Mutating a nanobody against an alphaproteobacterial transporter

The target is a transporter from Alphaproteobacteria, possibly a single domain of it: MPQRLAHRSAADADLLSGKVVRERQIARLQADLAARASEARRIEAEVLPAAERTVALVREGFNRGGFSYLDVIEAQKVLIDARSRRLDALKAYHTHRAQLARLTGRHAALIPASETVR

The starting nanobody, numbered sequentially along the chain: QVQLQESGGGLVQAGGSLTLSCAVSGLISSLNIMGWFRQAPGKEREFVAAIFLPTGGTYYTDSVKGRFTISRDNAKNTVFLQMNSLKPEDTAVYYCAAPGPGDGFGFDSDSFYDYWGQGTQVTVSS

The two are predicted to dock like this:
Amino acid sequence: MPQRLAHRSAADADLLSGKVVRERQIARLQADLAARASEARRIEAEVLPAAERTVALVREGFNRGGFSYLDVIEAQKVLIDARSRRLDALKAYHTHRAQLARLTGRHAALIPASETVR
Amino acid sequence: QVQLQESGGGLVQAGGSLTLSCAVSGLISSLNIMGWFRQAPGKEREFVAAIFLPTGGTYYTDSVKGRFTISRDNAKNTVFLQMNSLKPEDTAVYYCAAPGPGDGFGFDSDSFYDYWGQGTQVTVSS
């Protein structure tokens, strides 16, 4: 009797510990998901439009004899880098969302849909 | 929001030199071009110089070419205007400026820039 009760108590403590670890993983993934969504939105709203305007303006300055053709090439690289950063943020977002779905399994309804961004 | 703060202005004799600084803070990840403008008493604000931050490429208005040098220290988020061979005509409040979300025109137009510092006074005595 006592050994069975002690064995069940140890198994219960192990289950509770595993539950706490999973809950911390979920919270971390939710925070990471929000951060990646916010990053993608910032790049789309601010970084990409600025990079596109910069290419046009540096080309204008090159045509007027101030900026060099190397400045134009570098402005284009800035735009390409911004596009790559957006794609990387979206990829990370979807990867973390998939990880969250696996950790919550058929209990995805316990995670409010409103936690998707910001 | 981008915040800009100019410093380094003052009184100097004609032929002298000053270096202005513009400290940039806030949401700076989208900044690729910075400009310097100046406004003399009773006159409209006019373009002085611009810099393309990734390369350090520069553009100057004709009246300052050869006398002024715009530069940057990307690690410190600071843009500089080295002013040499100063003339009384250079007396003005000097502003640094950064583009924002607006739809402004060329980099030498003040309508392109949405963020402005408070300005620093440069006075060149004869």

All structures and binding effects here are computed rather than measured.

If the binder takes on S29D and F105S, its engagement with the target will likely be enhanced. In CDR1, Ser29 only grazes the target's Arg42, whereas Asp29 forms salt bridges with Arg42 and Arg85. In CDR3, Ser105 gives up the phenylalanine's faint contact with target Leu57. The charge pairing is the plausible gain, though neither mutation is tested alone. Both enter the parent, the best design so far.

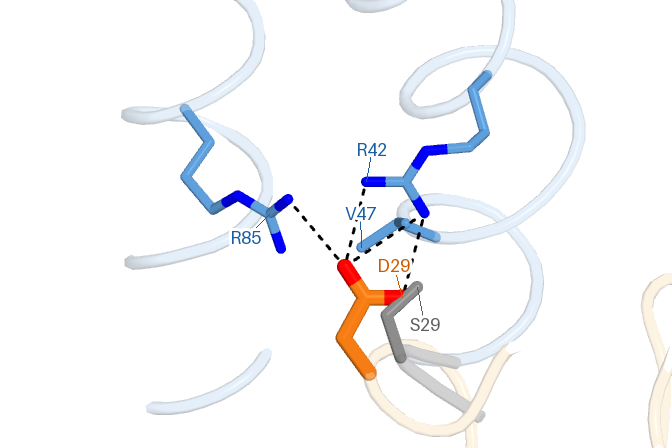
S29D near target Arg42, Val47 and Arg85, with the old side chain gray, the new one orange and target residues blue. Each close-up shows one of several predicted models, with close polar atoms joined by dashes; the description keeps to bonds found in a majority of the models.

For L27I with D108Q, the predicted binding outlook is neutral. Ile27 in CDR1 packs against the target's Arg42, where leucine merely brushed Glu46. Gln108 in CDR3 loses a salt bridge to target Arg64 but also removes a negative charge near Glu60. These effects may cancel, and the parent stays.

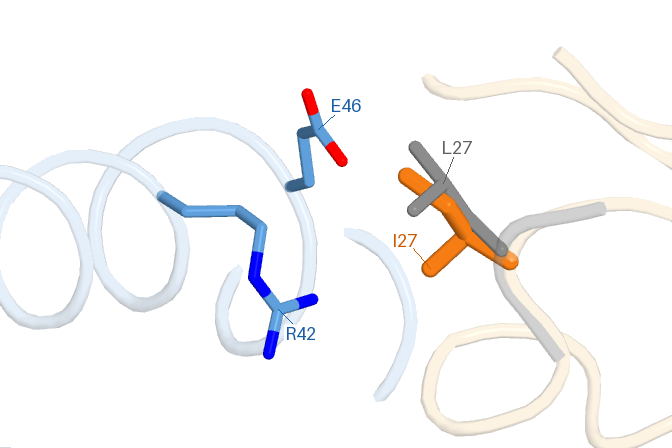
L27I beside target Arg42 and Glu46.

With F52H, T58Y and F112W, the binder is predicted to hold the target far less firmly. No reliable pose emerges, so only the old contacts can guide us. Phe52 in CDR2 lies across the target's Thr54, Val58, Phe67, Asp71, Glu74 and Ala75, while Thr58 is peripheral and Phe112 rests on target Arg53 and Leu57. A smaller, polar histidine may serve that broad patch poorly, but the blame cannot be apportioned.

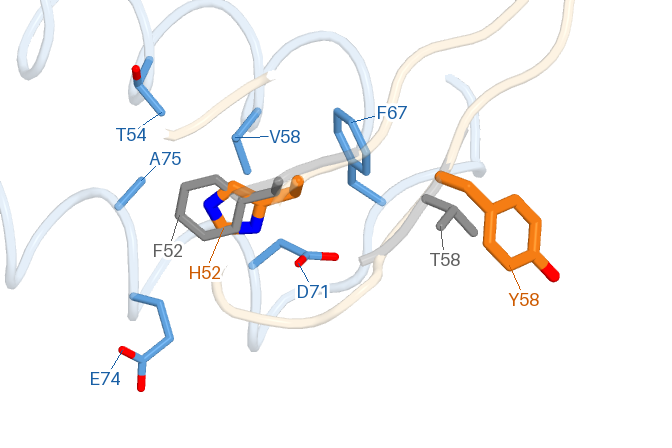
F52H and T58Y with target Thr54, Val58, Phe67, Asp71, Glu74 and Ala75.

With N32A and G57S, the binder is expected to bind less tightly. Ala32 in CDR1 still packs against target Thr54, as asparagine did. Ser57 in CDR2 turns glycine's glancing contacts into packing with target Phe67 and a hydrogen bond to Asp71. However, the binder's nearby Tyr59 stops packing against Gly61, Arg64 and Phe67, which may outweigh that gain.

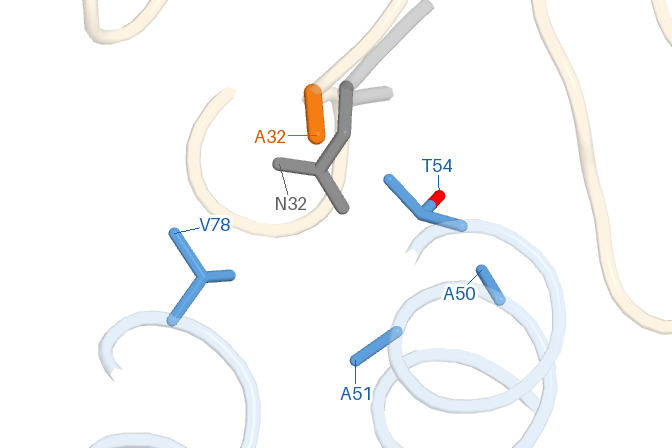
N32A among target Ala50, Ala51, Thr54 and Val78.

If you make G57A alone, predicted binding goes down. The new methyl group meets target Phe67, but the binder's Tyr59 again loses its packing with Gly61 and Arg64, and its Ile33 leaves target Leu57. Serine and alanine together suggest that even a small side chain here displaces the neighboring contacts.

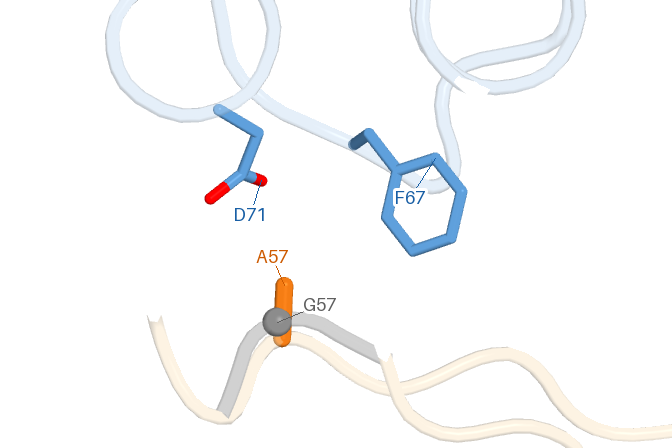
G57A beside target Phe67 and Asp71.

The computed call on Y59Q with F112W is neutral, and the parent is retained. Gln59 in CDR2 keeps tyrosine's packing against target Gly61, Gly66 and Phe67, loses Arg64, and hydrogen-bonds to the Gly61 backbone. Trp112 in CDR3 reproduces phenylalanine's contacts with Arg53 and Leu57. Both positions seem to allow substitutes that cover similar ground.

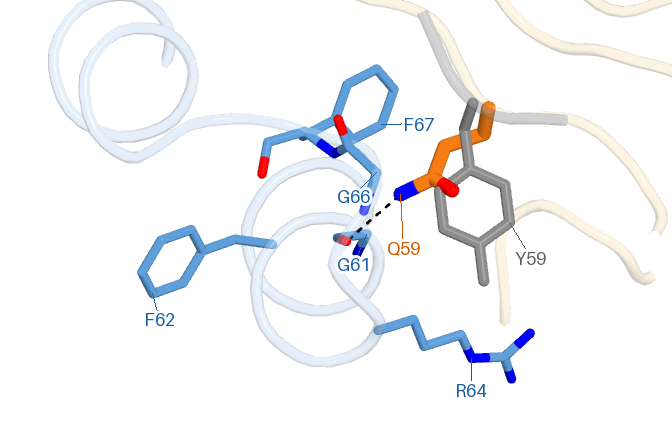
Y59Q with target Gly61, Phe62, Arg64, Gly66 and Phe67.

If the binder takes on N32D, its engagement will likely be severely impaired. Asp32 still packs against target Thr54 and even hydrogen-bonds to it, so the local contacts do not explain the drop. Elsewhere, the binder's Asp29 loses Arg85 and its Tyr59 loses Gly61. Perhaps a charge is costly to bury against this uncharged stretch of helix.

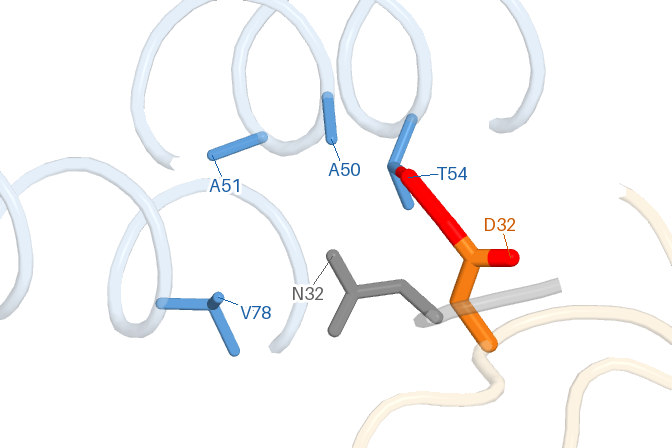
N32D among target Ala50, Ala51, Thr54 and Val78.

For P54K, the predicted outlook is positive. Pro54 in CDR2 scarcely reaches the target's Glu74 and Val78. Lysine lays its aliphatic stem against both and forms a salt bridge with Glu74. That combination of reach and complementary charge probably explains the gain, and this lone mutation joins the parent.

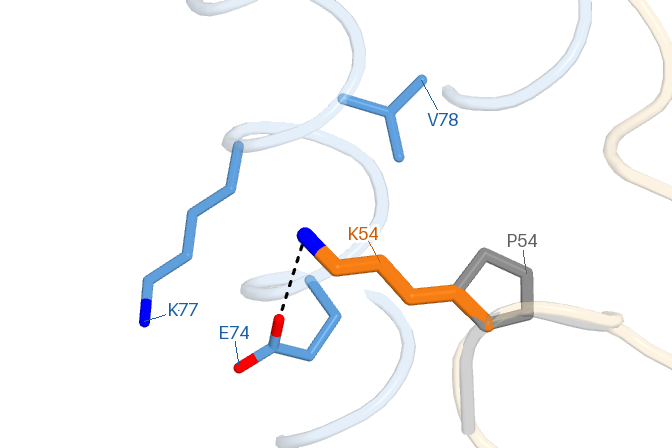
P54K beside target Glu74, Lys77 and Val78.

With T55Y, T58I and F107M, the modelled hold on the target is much weaker, and no dependable pose is found. In the parent, Thr55 in CDR2 hydrogen-bonds to target Asp71 and packs against Glu74, Thr58 lies at the margin, and Phe107 in CDR3 covers target Leu57, Glu60 and Gly61. Tyrosine may be too bulky for the threonine's niche, though the other mutations could contribute.

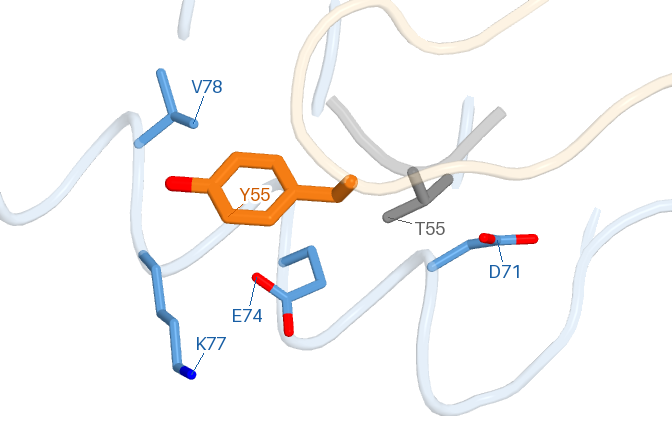
T55Y with target Asp71, Glu74, Lys77 and Val78.

With D29N and P99G, the binder is expected to bind far less tightly, again without a trustworthy pose. Asparagine lacks the charge that pairs Asp29 with target Arg42 and Arg85. Glycine removes the ring that Pro99 sets against target Leu57 and probably loosens CDR3. Either loss could matter.

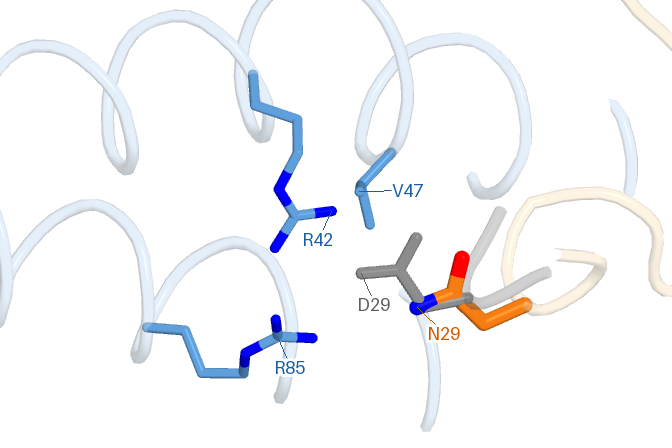
D29N near target Arg42, Val47 and Arg85.

If you make S30I, G106L and F107I, predicted binding goes up. Ile30 in CDR1 extends serine's contact with target Val47 to Glu46. In CDR3, Leu106 packs against Glu60, which glycine hardly reached, while Ile107 trades phenylalanine's contacts with target Leu57, Glu60 and Gly61 for Phe67. The binder's Asp108 also no longer sits close to the like-charged Glu60. Better nonpolar packing is a reasonable inference for the set, and all three are carried forward.

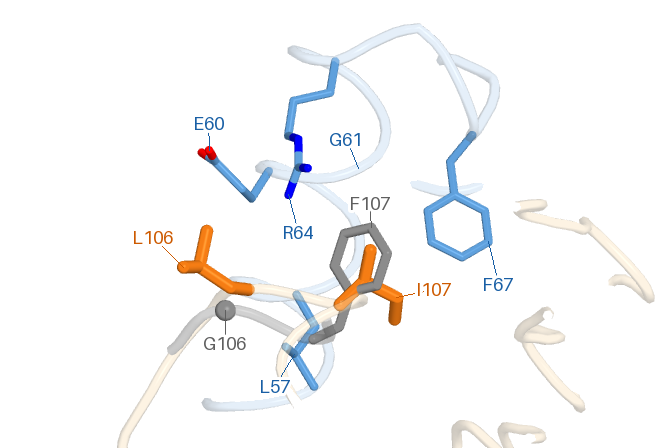
F107I and G106L with target Leu57, Glu60, Gly61, Arg64 and Phe67.

The computed verdict on N32G, Y59K and G104T is strongly unfavorable, with no credible pose. Glycine cannot supply Asn32's side-chain contact with target Thr54. Lysine puts a positive charge where Tyr59 hydrogen-bonds to target Arg64. Threonine may constrain CDR3 where the Gly104 backbone bonds to target Arg53. These possible costs cannot be separated.

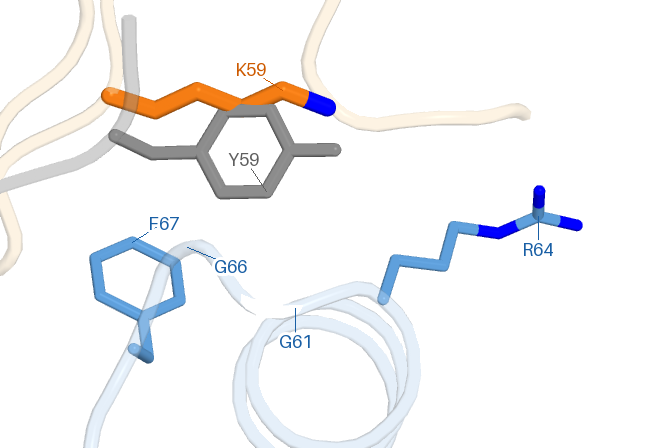
Y59K with target Gly61, Arg64, Gly66 and Phe67.

If the binder takes on T58M, its engagement will likely be preserved. Methionine, like threonine, only skims the target's Gly66 and Phe67, so this CDR2 side chain seems to contribute little. The parent keeps Thr58.

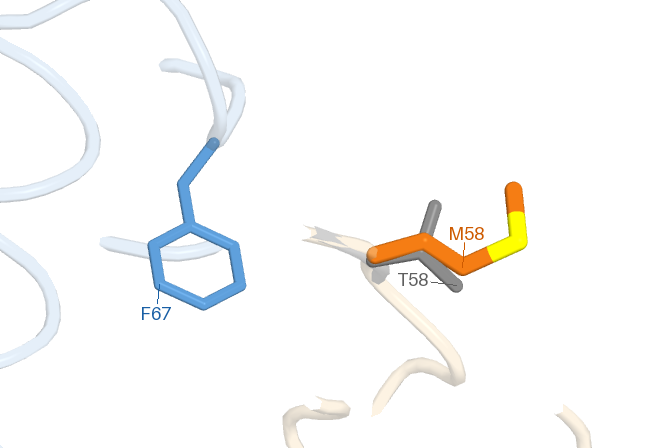
T58M beside target Phe67.

For F52L, Y59R and F112W, the predicted outlook is sharply negative. Leu52 keeps target Val58 and Asp71 and picks up Phe67, but abandons Thr54, Glu74, Ala75 and Val78. Arg59 replaces tyrosine's hydrogen bond to target Arg64 with a like-charge encounter, and the binder's Lys54 loses its salt bridge. Trp112 retains the backbone bond to Arg53 and appeared tolerated earlier, so suspicion falls on the other two.

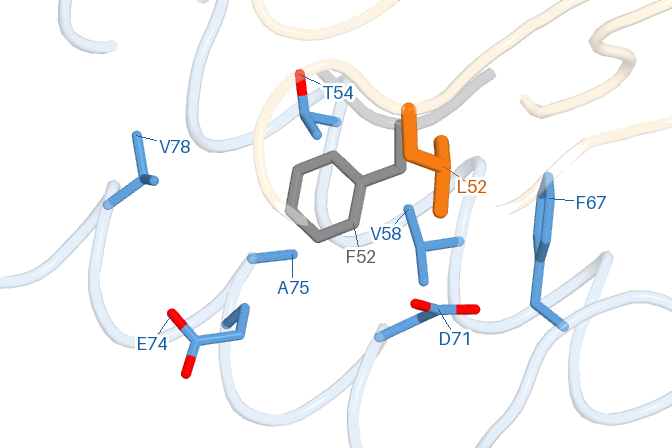
F52L with target Thr54, Val58, Phe67, Asp71, Glu74, Ala75 and Val78.

With T58Y and P99N, the binder is predicted to hold the target less firmly. Tyr58 stays as peripheral as threonine. Asn99 gives up proline's packing against target Arg53 and Leu57 for faint contacts with Ala50 and Thr54, making it the likelier cause.

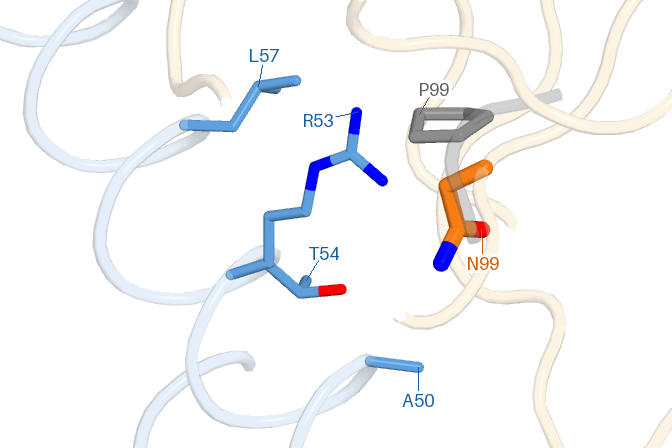
P99N with target Ala50, Arg53, Thr54 and Leu57.

With F52W and P99V, the binder is expected to bind much less tightly. Trp52 covers nearly the same patch as phenylalanine, exchanging target Val78 for Phe67, and Val99 keeps proline's contacts with Arg53 and Leu57. These similar contacts hardly explain the loss. The binder's Ile30 and Pro101 both leave target Glu46, however, so a larger ring or a freer CDR3 may shift the fit.

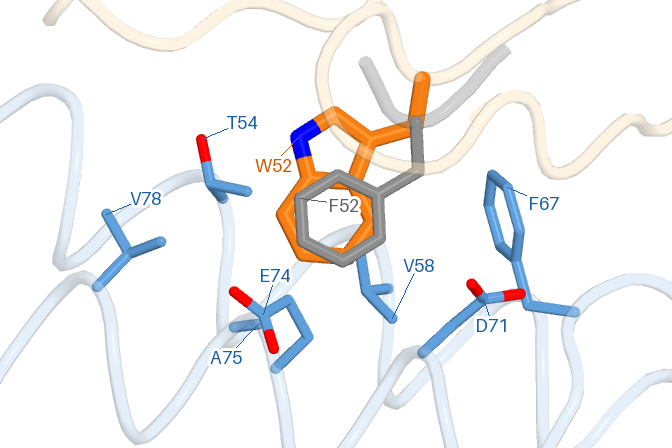
F52W with target Thr54, Val58, Phe67, Asp71, Glu74, Ala75 and Val78.

The best design carries S29D, S30I, P54K, F105S, G106L and F107I. It is predicted to bind far better than the start, with a confidently modelled interface: QVQLQESGGGLVQAGGSLTLSCAVSGLIDILNIMGWFRQAPGKEREFVAAIFLKTGGTYYTDSVKGRFTISRDNAKNTVFLQMNSLKPEDTAVYYCAAPGPGDGSLIDSDSFYDYWGQGTQVTVSS

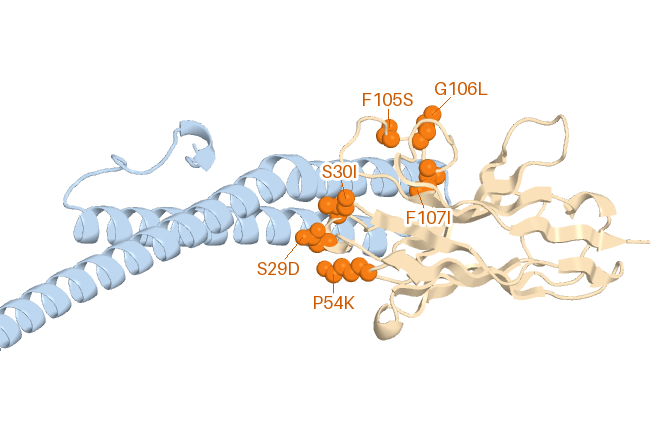
The final complex, with the target pale blue, the binder pale orange and side chains that differ from the start as orange spheres.

For this target, the predictions favor a nonpolar core flanked by matched charges. Binder Phe52 spans the patch around target Val58 and Ala75, while Ile33 and Pro99 rest on target Leu57. Aliphatic side chains at binder positions 30, 106 and 107 are favored as a set. Around these, the binder benefits from an acid at 29 facing Arg42 and Arg85, and from lysine at 54 facing Glu74. Its Asn32, Thr55 and Tyr59 hydrogen-bond to target Thr54, Asp71 and Arg64 respectively. CDR3 pairs Asp108 with Arg64 and engages Arg53 through Asp114 and the backbone from Gly102 to Gly104.

The predictions argue most directly against aspartate at binder position 32 and against adding a side chain at Gly57. They also discourage positive charge at 59 and replacing Phe52 or Pro99, although those mutations are only seen in combination. Positions 27, 58, 108 and 112 appear more forgiving of the right substitute.